Edits to a Computed Minibinder Against a DUF3630 Family Protein from Alteromonas

The target was a DUF3630 family protein from Alteromonas, possibly one domain of it, and the binder was a minibinder of 65 residues.

Target sequence: MRSPCKPLDKRKLADRLVITGNKAVFTVPLPSDKHATTQFIEQFLQSTGTRLISSEWGADRFQAVLEQQSQRFYLHIEWLCEAMWLEYEHSTDDIENLVNTLTD

Starting binder sequence: GNLKDYIKIARVFKIGDSYIVEVESYKKSGRFLSKIEKFKKDEKELEKFLRKLRKFPNLIIIYEN

Every structure and every effect described here was computed; none was measured, and whether any of these designs truly binds is unknown.

The first candidate joined two edits, I36T + F56Y. In the starting design, the binder's I36, on its third strand, lay against the target's K23, C81, A83 and W85, while F56, in a loop after the helix, rested on D60 and L80. What was modeled in this case was I36T + F56Y, and it appeared to impair predicted binding to the target severely, so the starting design remained the best. Neither new side chain could be placed with confidence. Threonine is smaller and more polar than isoleucine, which may have suited this greasy patch poorly, but the pair leaves the blame undivided.

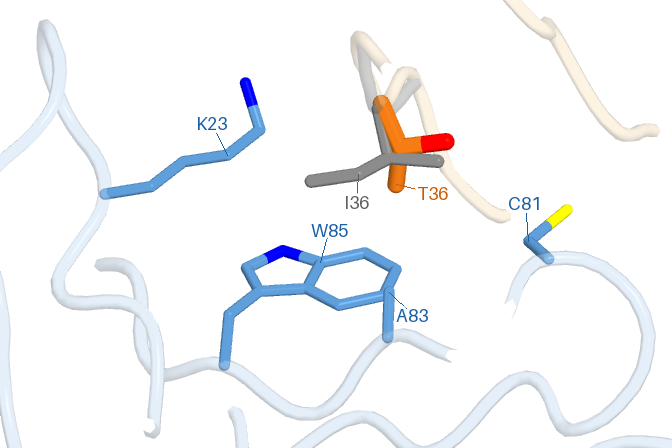
Close-up of I36T laid onto the earlier design's pose, with the old side chain in gray, the new one in orange and the target's K23, C81, A83 and W85 in blue. These views use one predicted model apiece and draw its polar contacts as dashes; the text goes by what most predictions agree on, which may be fewer bonds.

The next candidate carried S34N. S34, also on the third strand, hydrogen-bonded to the target's E78 and touched W85. As a result of S34N, affinity toward the target was predicted to be lost by a wide margin, and the edit was not kept. The model gave no trustworthy position for N34, so the contacts offer no explanation.

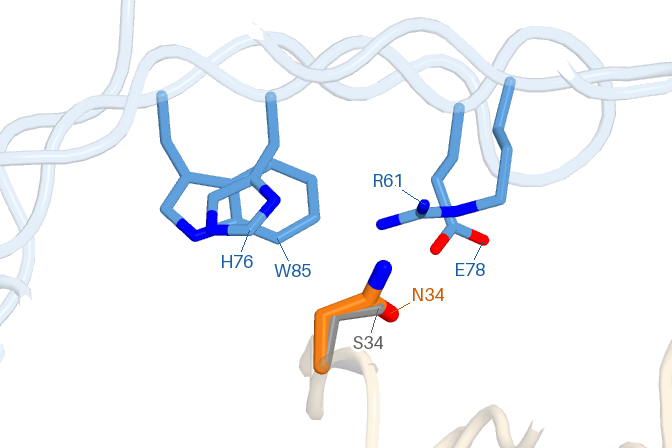
Close-up of S34N laid onto the earlier design's pose, with the target's R61, H76, E78 and W85.

G1M + L53W followed. G1, in the loop at the start of the chain, only grazed the target's A59, whereas L53, on the helix, sat against L80 and C81. The predicted outcome of G1M + L53W was a large destabilization of the complex with the target, and the best design so far stood unchanged. Neither new residue had a reliable placement. Tryptophan is much bulkier than leucine and may not have fitted beside L80 and C81, though G1M was not tested apart from it.

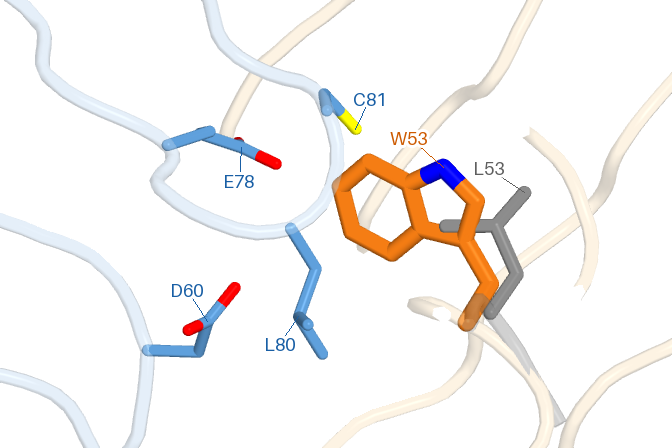
Close-up of L53W laid onto the earlier design's pose, with the target's D60, E78, L80 and C81.

The fourth candidate had the single edit K38M. K38, on the third strand, used its side chain to hydrogen-bond to the backbone of the target's E82. With K38M in the binder, its affinity for the target was predicted to rise, and the edit was carried forward. M38 gave up the hydrogen bond and lay against C81 instead. A likely reason is that an uncharged, flexible side chain suited this neighbor better than a charged one.

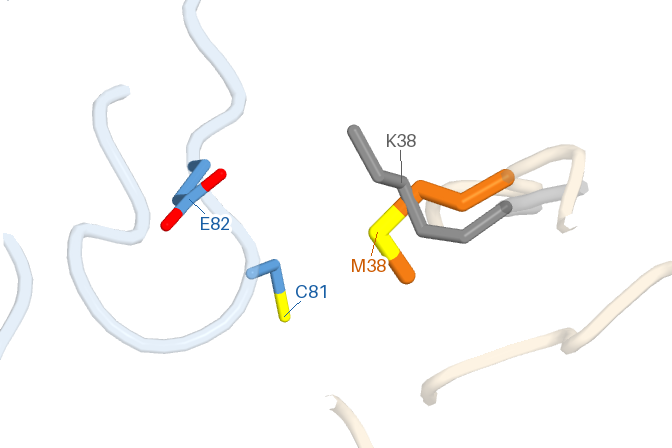
Close-up of K38M, with the target's C81 and E82.

Y6V + S34N was tried on that design. Y6, on the first strand, now touched the target's G58 and A59, and S34 still bonded to E78 and met W85. What was modeled in this case was Y6V + S34N, and it appeared to enhance predicted binding to the target; both edits were kept. N34 held the hydrogen bond to E78 and reached H76 as well as W85, perhaps because asparagine is longer than serine yet still polar. V6 had no steady contact. There were costs: S25 lost its hydrogen bond to E78, K27 lost its salt bridge with E56, and K27 and R31 came near the like-charged R61. S34N had fared badly in the starting design, but here both K38M and Y6V accompanied it, so the credit cannot be assigned.

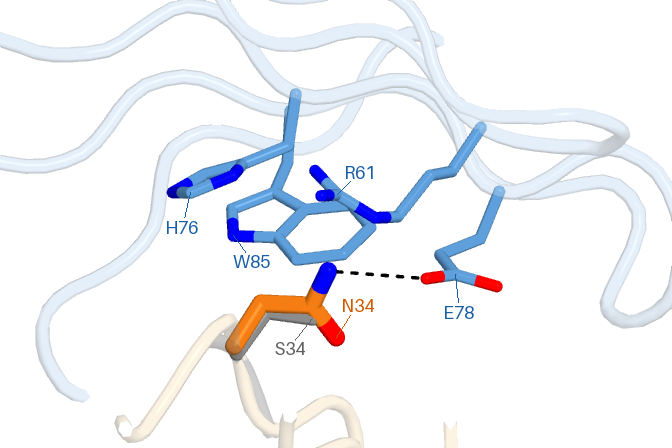
Close-up of S34N, with the target's R61, H76, E78 and W85.

The next edit was L3E, in the loop near the start of the binder, where L3 rested on the target's A59. As a result of L3E, affinity toward the target was predicted to be neither gained nor lost, and the edit was not adopted. E3 touched G58 and A59, while L53 on the helix lost its contact with L80. This edge of the interface seemed to tolerate either a greasy or a charged residue.

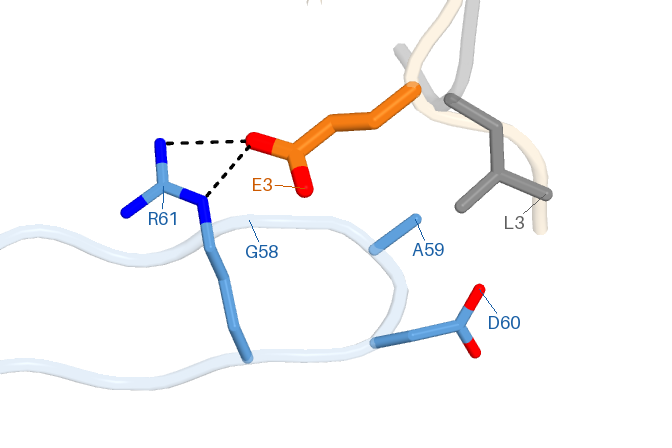
Close-up of L3E, with the target's G58, A59, D60 and R61.

F56H then returned to the loop after the helix, where F56 lay against the target's L80. The predicted outcome of F56H was a stabilized complex with the target, and H56 joined the best design so far. Yet H56 made only a glancing contact with L80. Elsewhere, L3 gained contact with D60 and K52 with E82. These small shifts do not clearly explain the gain.

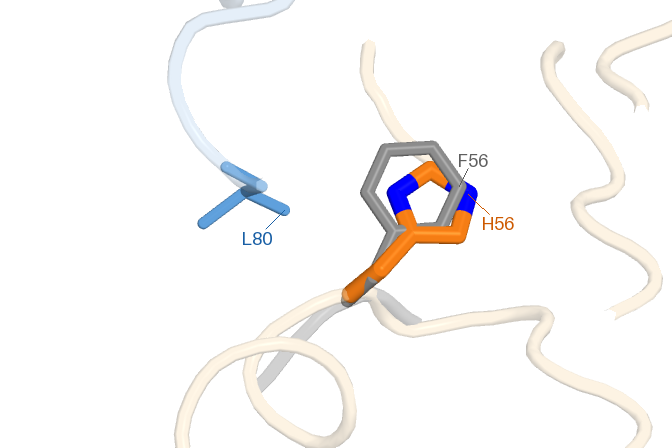
Close-up of F56H, with the target's L80.

K52L changed a helix residue that touched the target's L80 and E82 and formed a salt bridge with E82. With K52L in the binder, its affinity for the target was predicted to fall sharply, and K52 stayed. L52 still touched both residues but could not form the salt bridge, the likeliest reason for the loss. The salt bridge between the binder's E37 and the target's K23 also disappeared, even as K27 and R31 moved out of R61's neighborhood.

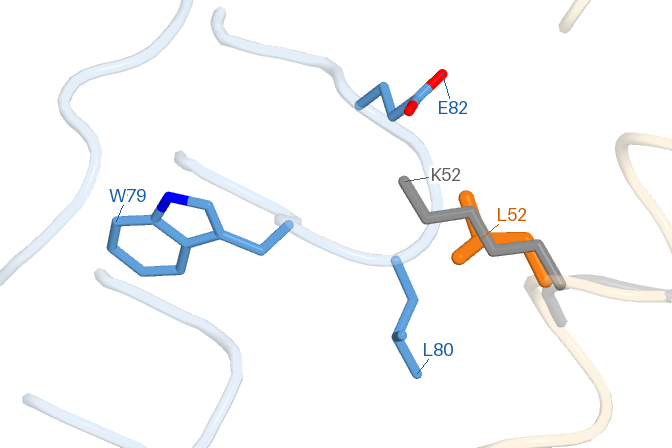
Close-up of K52L, with the target's W79, L80 and E82.

N34G removed the side chain that touched the target's H76, E78 and W85 and hydrogen-bonded to E78. What was modeled in this case was N34G, and it appeared to impair predicted binding to the target, so N34 was retained. G34 only skimmed R61 and H76. S25 regained a hydrogen bond to E78, and the backbone of L33 bonded to R61 and Q63, but these gains evidently did not make up for the missing asparagine side chain.

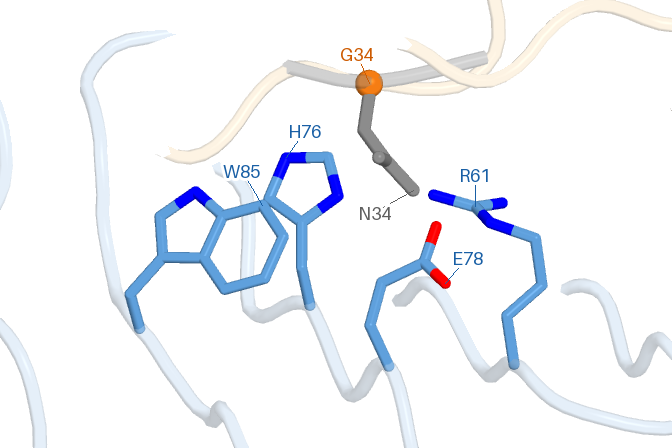
Close-up of N34G, with the target's R61, H76, E78 and W85.

L33I concerned the neighboring residue on the third strand, which lay against the target's R61. As a result of L33I, some affinity toward the target was predicted to be lost, and the edit was dropped. I33 kept the same contact, so the listed contacts do not account for the decline; the different branching of the side chain may matter.

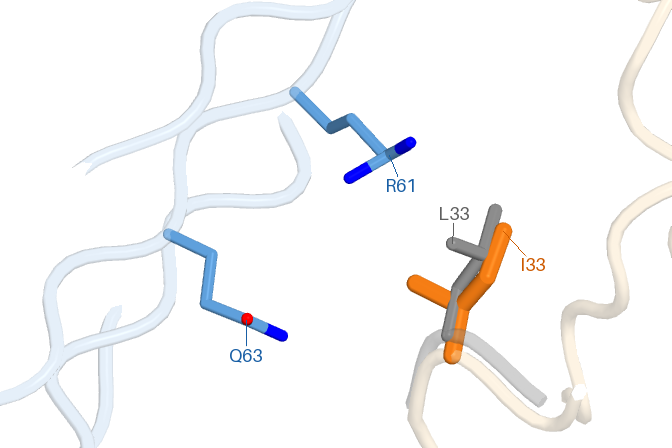
Close-up of L33I, with the target's R61 and Q63.

K8H altered a first-strand residue whose lysine formed a salt bridge with the target's E78. The predicted outcome of K8H was a strongly destabilized complex with the target, and K8 was kept. H8 had no dependable placement. Histidine is shorter than lysine and often uncharged, so it may have been a weak partner for E78.

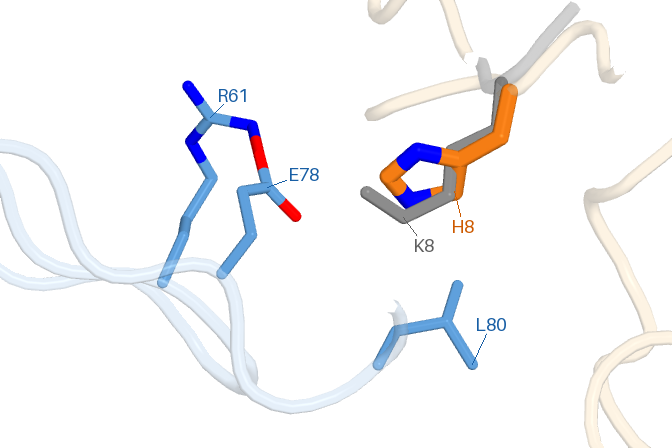
Close-up of K8H, with the target's R61, E78 and L80.

I36T was now tried alone, at a point where I36 touched the target's K23, C81 and W85. With I36T in the binder, its affinity for the target was predicted to fall steeply, and isoleucine remained. T36 still met C81 and W85 but no longer K23. The smaller, more polar side chain probably filled this site less well.

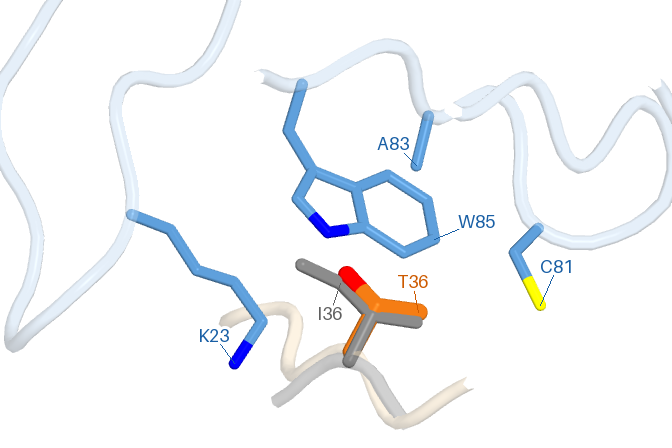
Close-up of I36T, with the target's K23, C81, A83 and W85.

L33F put an aromatic ring where L33 lay against the target's R61. What was modeled in this case was L33F, and it appeared to impair predicted binding to the target greatly, so the edit was rejected. F33 still touched R61, and K27 no longer sat close to that like charge. The contacts therefore do not explain the loss, though the ring's bulk is a possible cause.

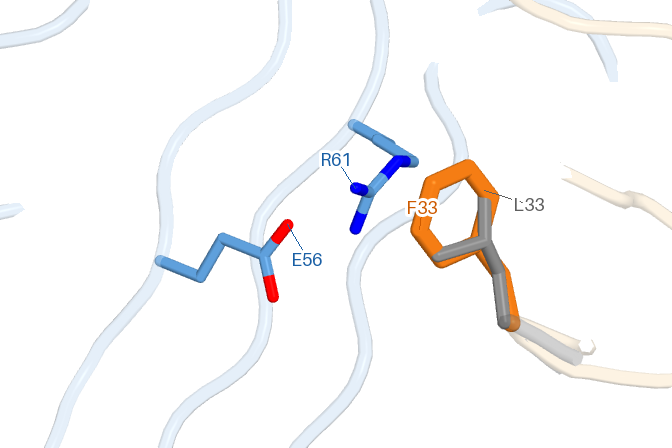
Close-up of L33F, with the target's E56 and R61.

K8E reversed the charge of the first-strand lysine that paired with the target's E78. As a result of K8E, affinity toward the target was predicted to be lost to a large degree, and the edit was discarded. No confident contact was modeled for E8. Two negative charges facing each other would be expected to repel.

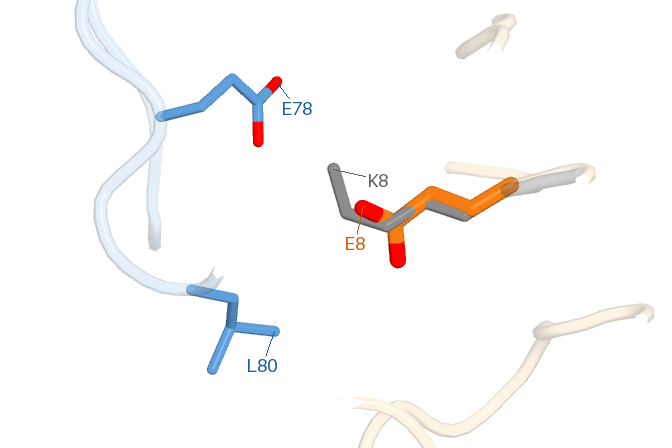
Close-up of K8E laid onto the earlier design's pose, with the target's E78 and L80.

V23K + M38K affected two residues that both touched the target's C81: V23 on the second strand and M38 on the third. The second edit restored the starting lysine. The predicted outcome of V23K + M38K was a heavily destabilized complex with the target, and neither edit was kept. Neither lysine could be placed reliably. Two added charges may have suited the surroundings of C81 poorly, but the share of each is unknown.

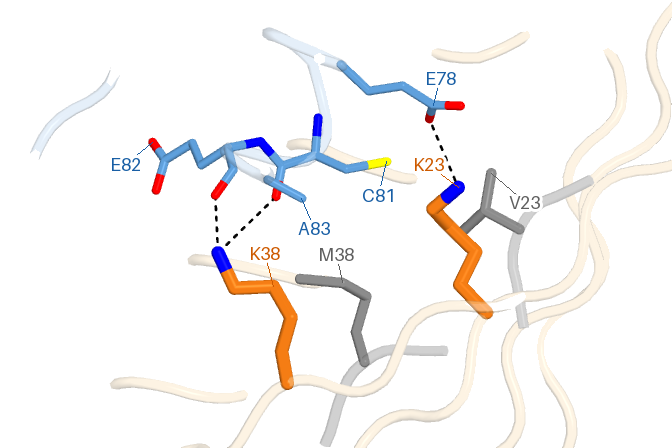
Close-up of V23K + M38K, with the target's E78, C81, E82 and A83.

F49L shortened a helix side chain that lay against the target's C81. With F49L in the binder, its affinity for the target was predicted to fall, and F49 stayed. L49 had only slight contact with L80 and C81, and K52 lost its contact with L80. Leucine, smaller and without a ring, probably covered less of this surface.

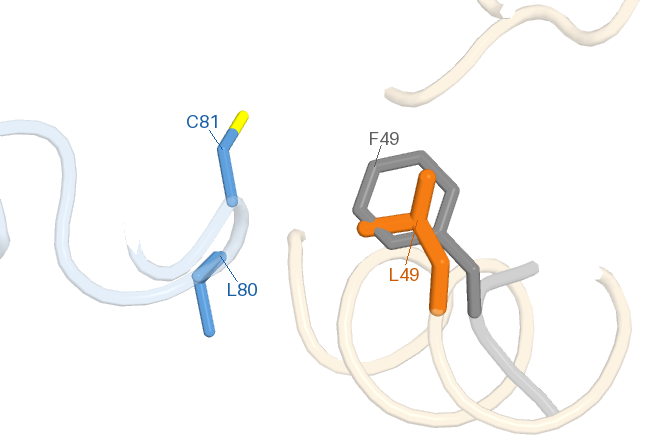
Close-up of F49L, with the target's L80 and C81.

L33Y placed a ring with a hydroxyl group beside the target's R61, which L33 had been touching. What was modeled in this case was L33Y, and it appeared to impair predicted binding to the target, so leucine was retained. Y33 kept the contact with R61, and K27 again moved away from that residue. As with the other edits at this position, the contacts do not show why leucine was preferred.

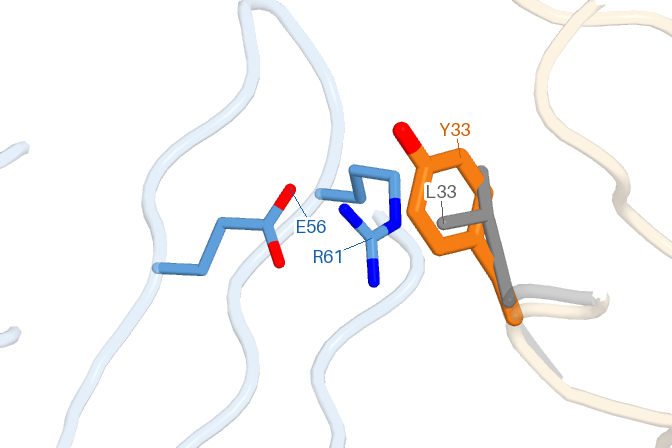
Close-up of L33Y, with the target's E56 and R61.

E37L replaced a third-strand glutamate that formed a salt bridge with the target's K23. As a result of E37L, affinity toward the target was predicted to be lost, and the edit was not carried forward. L37 had no steady contact with the target, and an uncharged side chain could not replace the salt bridge.

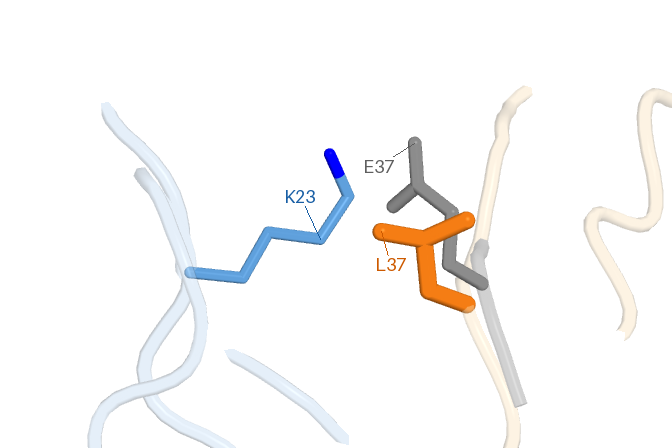
Close-up of E37L, with the target's K23.

The overall best was therefore the design carrying K38M + Y6V + S34N + F56H, predicted to be far better than the start.

Final binder sequence: GNLKDVIKIARVFKIGDSYIVEVESYKKSGRFLNKIEMFKKDEKELEKFLRKLRKHPNLIIIYEN

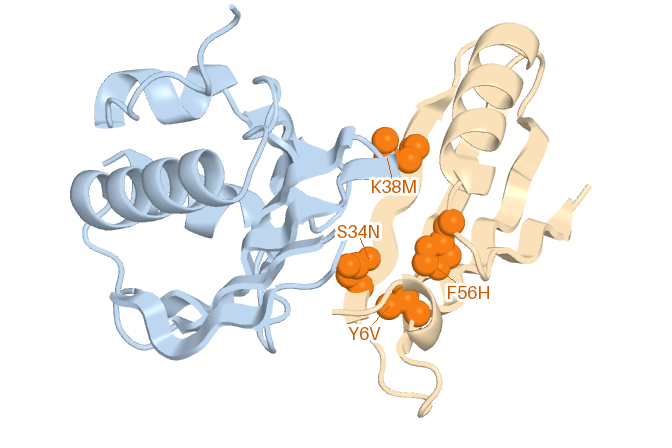
The whole final complex, with the target in pale blue, the binder in pale orange and the side chains that differ from the start as orange spheres.

For this target, the predictions favor a binder that matches charges around a greasy center. K8 should stay a lysine to face E78, K52 a lysine to face E82, and E37 a glutamate to face K23; losing or reversing these charges was predicted to cost affinity. Near C81, the predictions favor I36, F49 and M38, with V23 probably best left uncharged, although V23K was tested only alongside M38K. L53 is best kept too, with the doubt that L53W was never tried alone. Position 33, beside R61, favored leucine over isoleucine, phenylalanine and tyrosine, for reasons the contacts do not reveal. At position 34, asparagine was preferred to glycine in the improved design, but its advantage over serine depended on context or on its companion Y6V. Histidine was favored over phenylalanine at position 56, without a clear cause, and position 3 appeared tolerant. What to avoid, on these predictions, is a small polar residue at position 36, a lost or reversed charge opposite E78, E82 or K23, and a larger ring at position 33.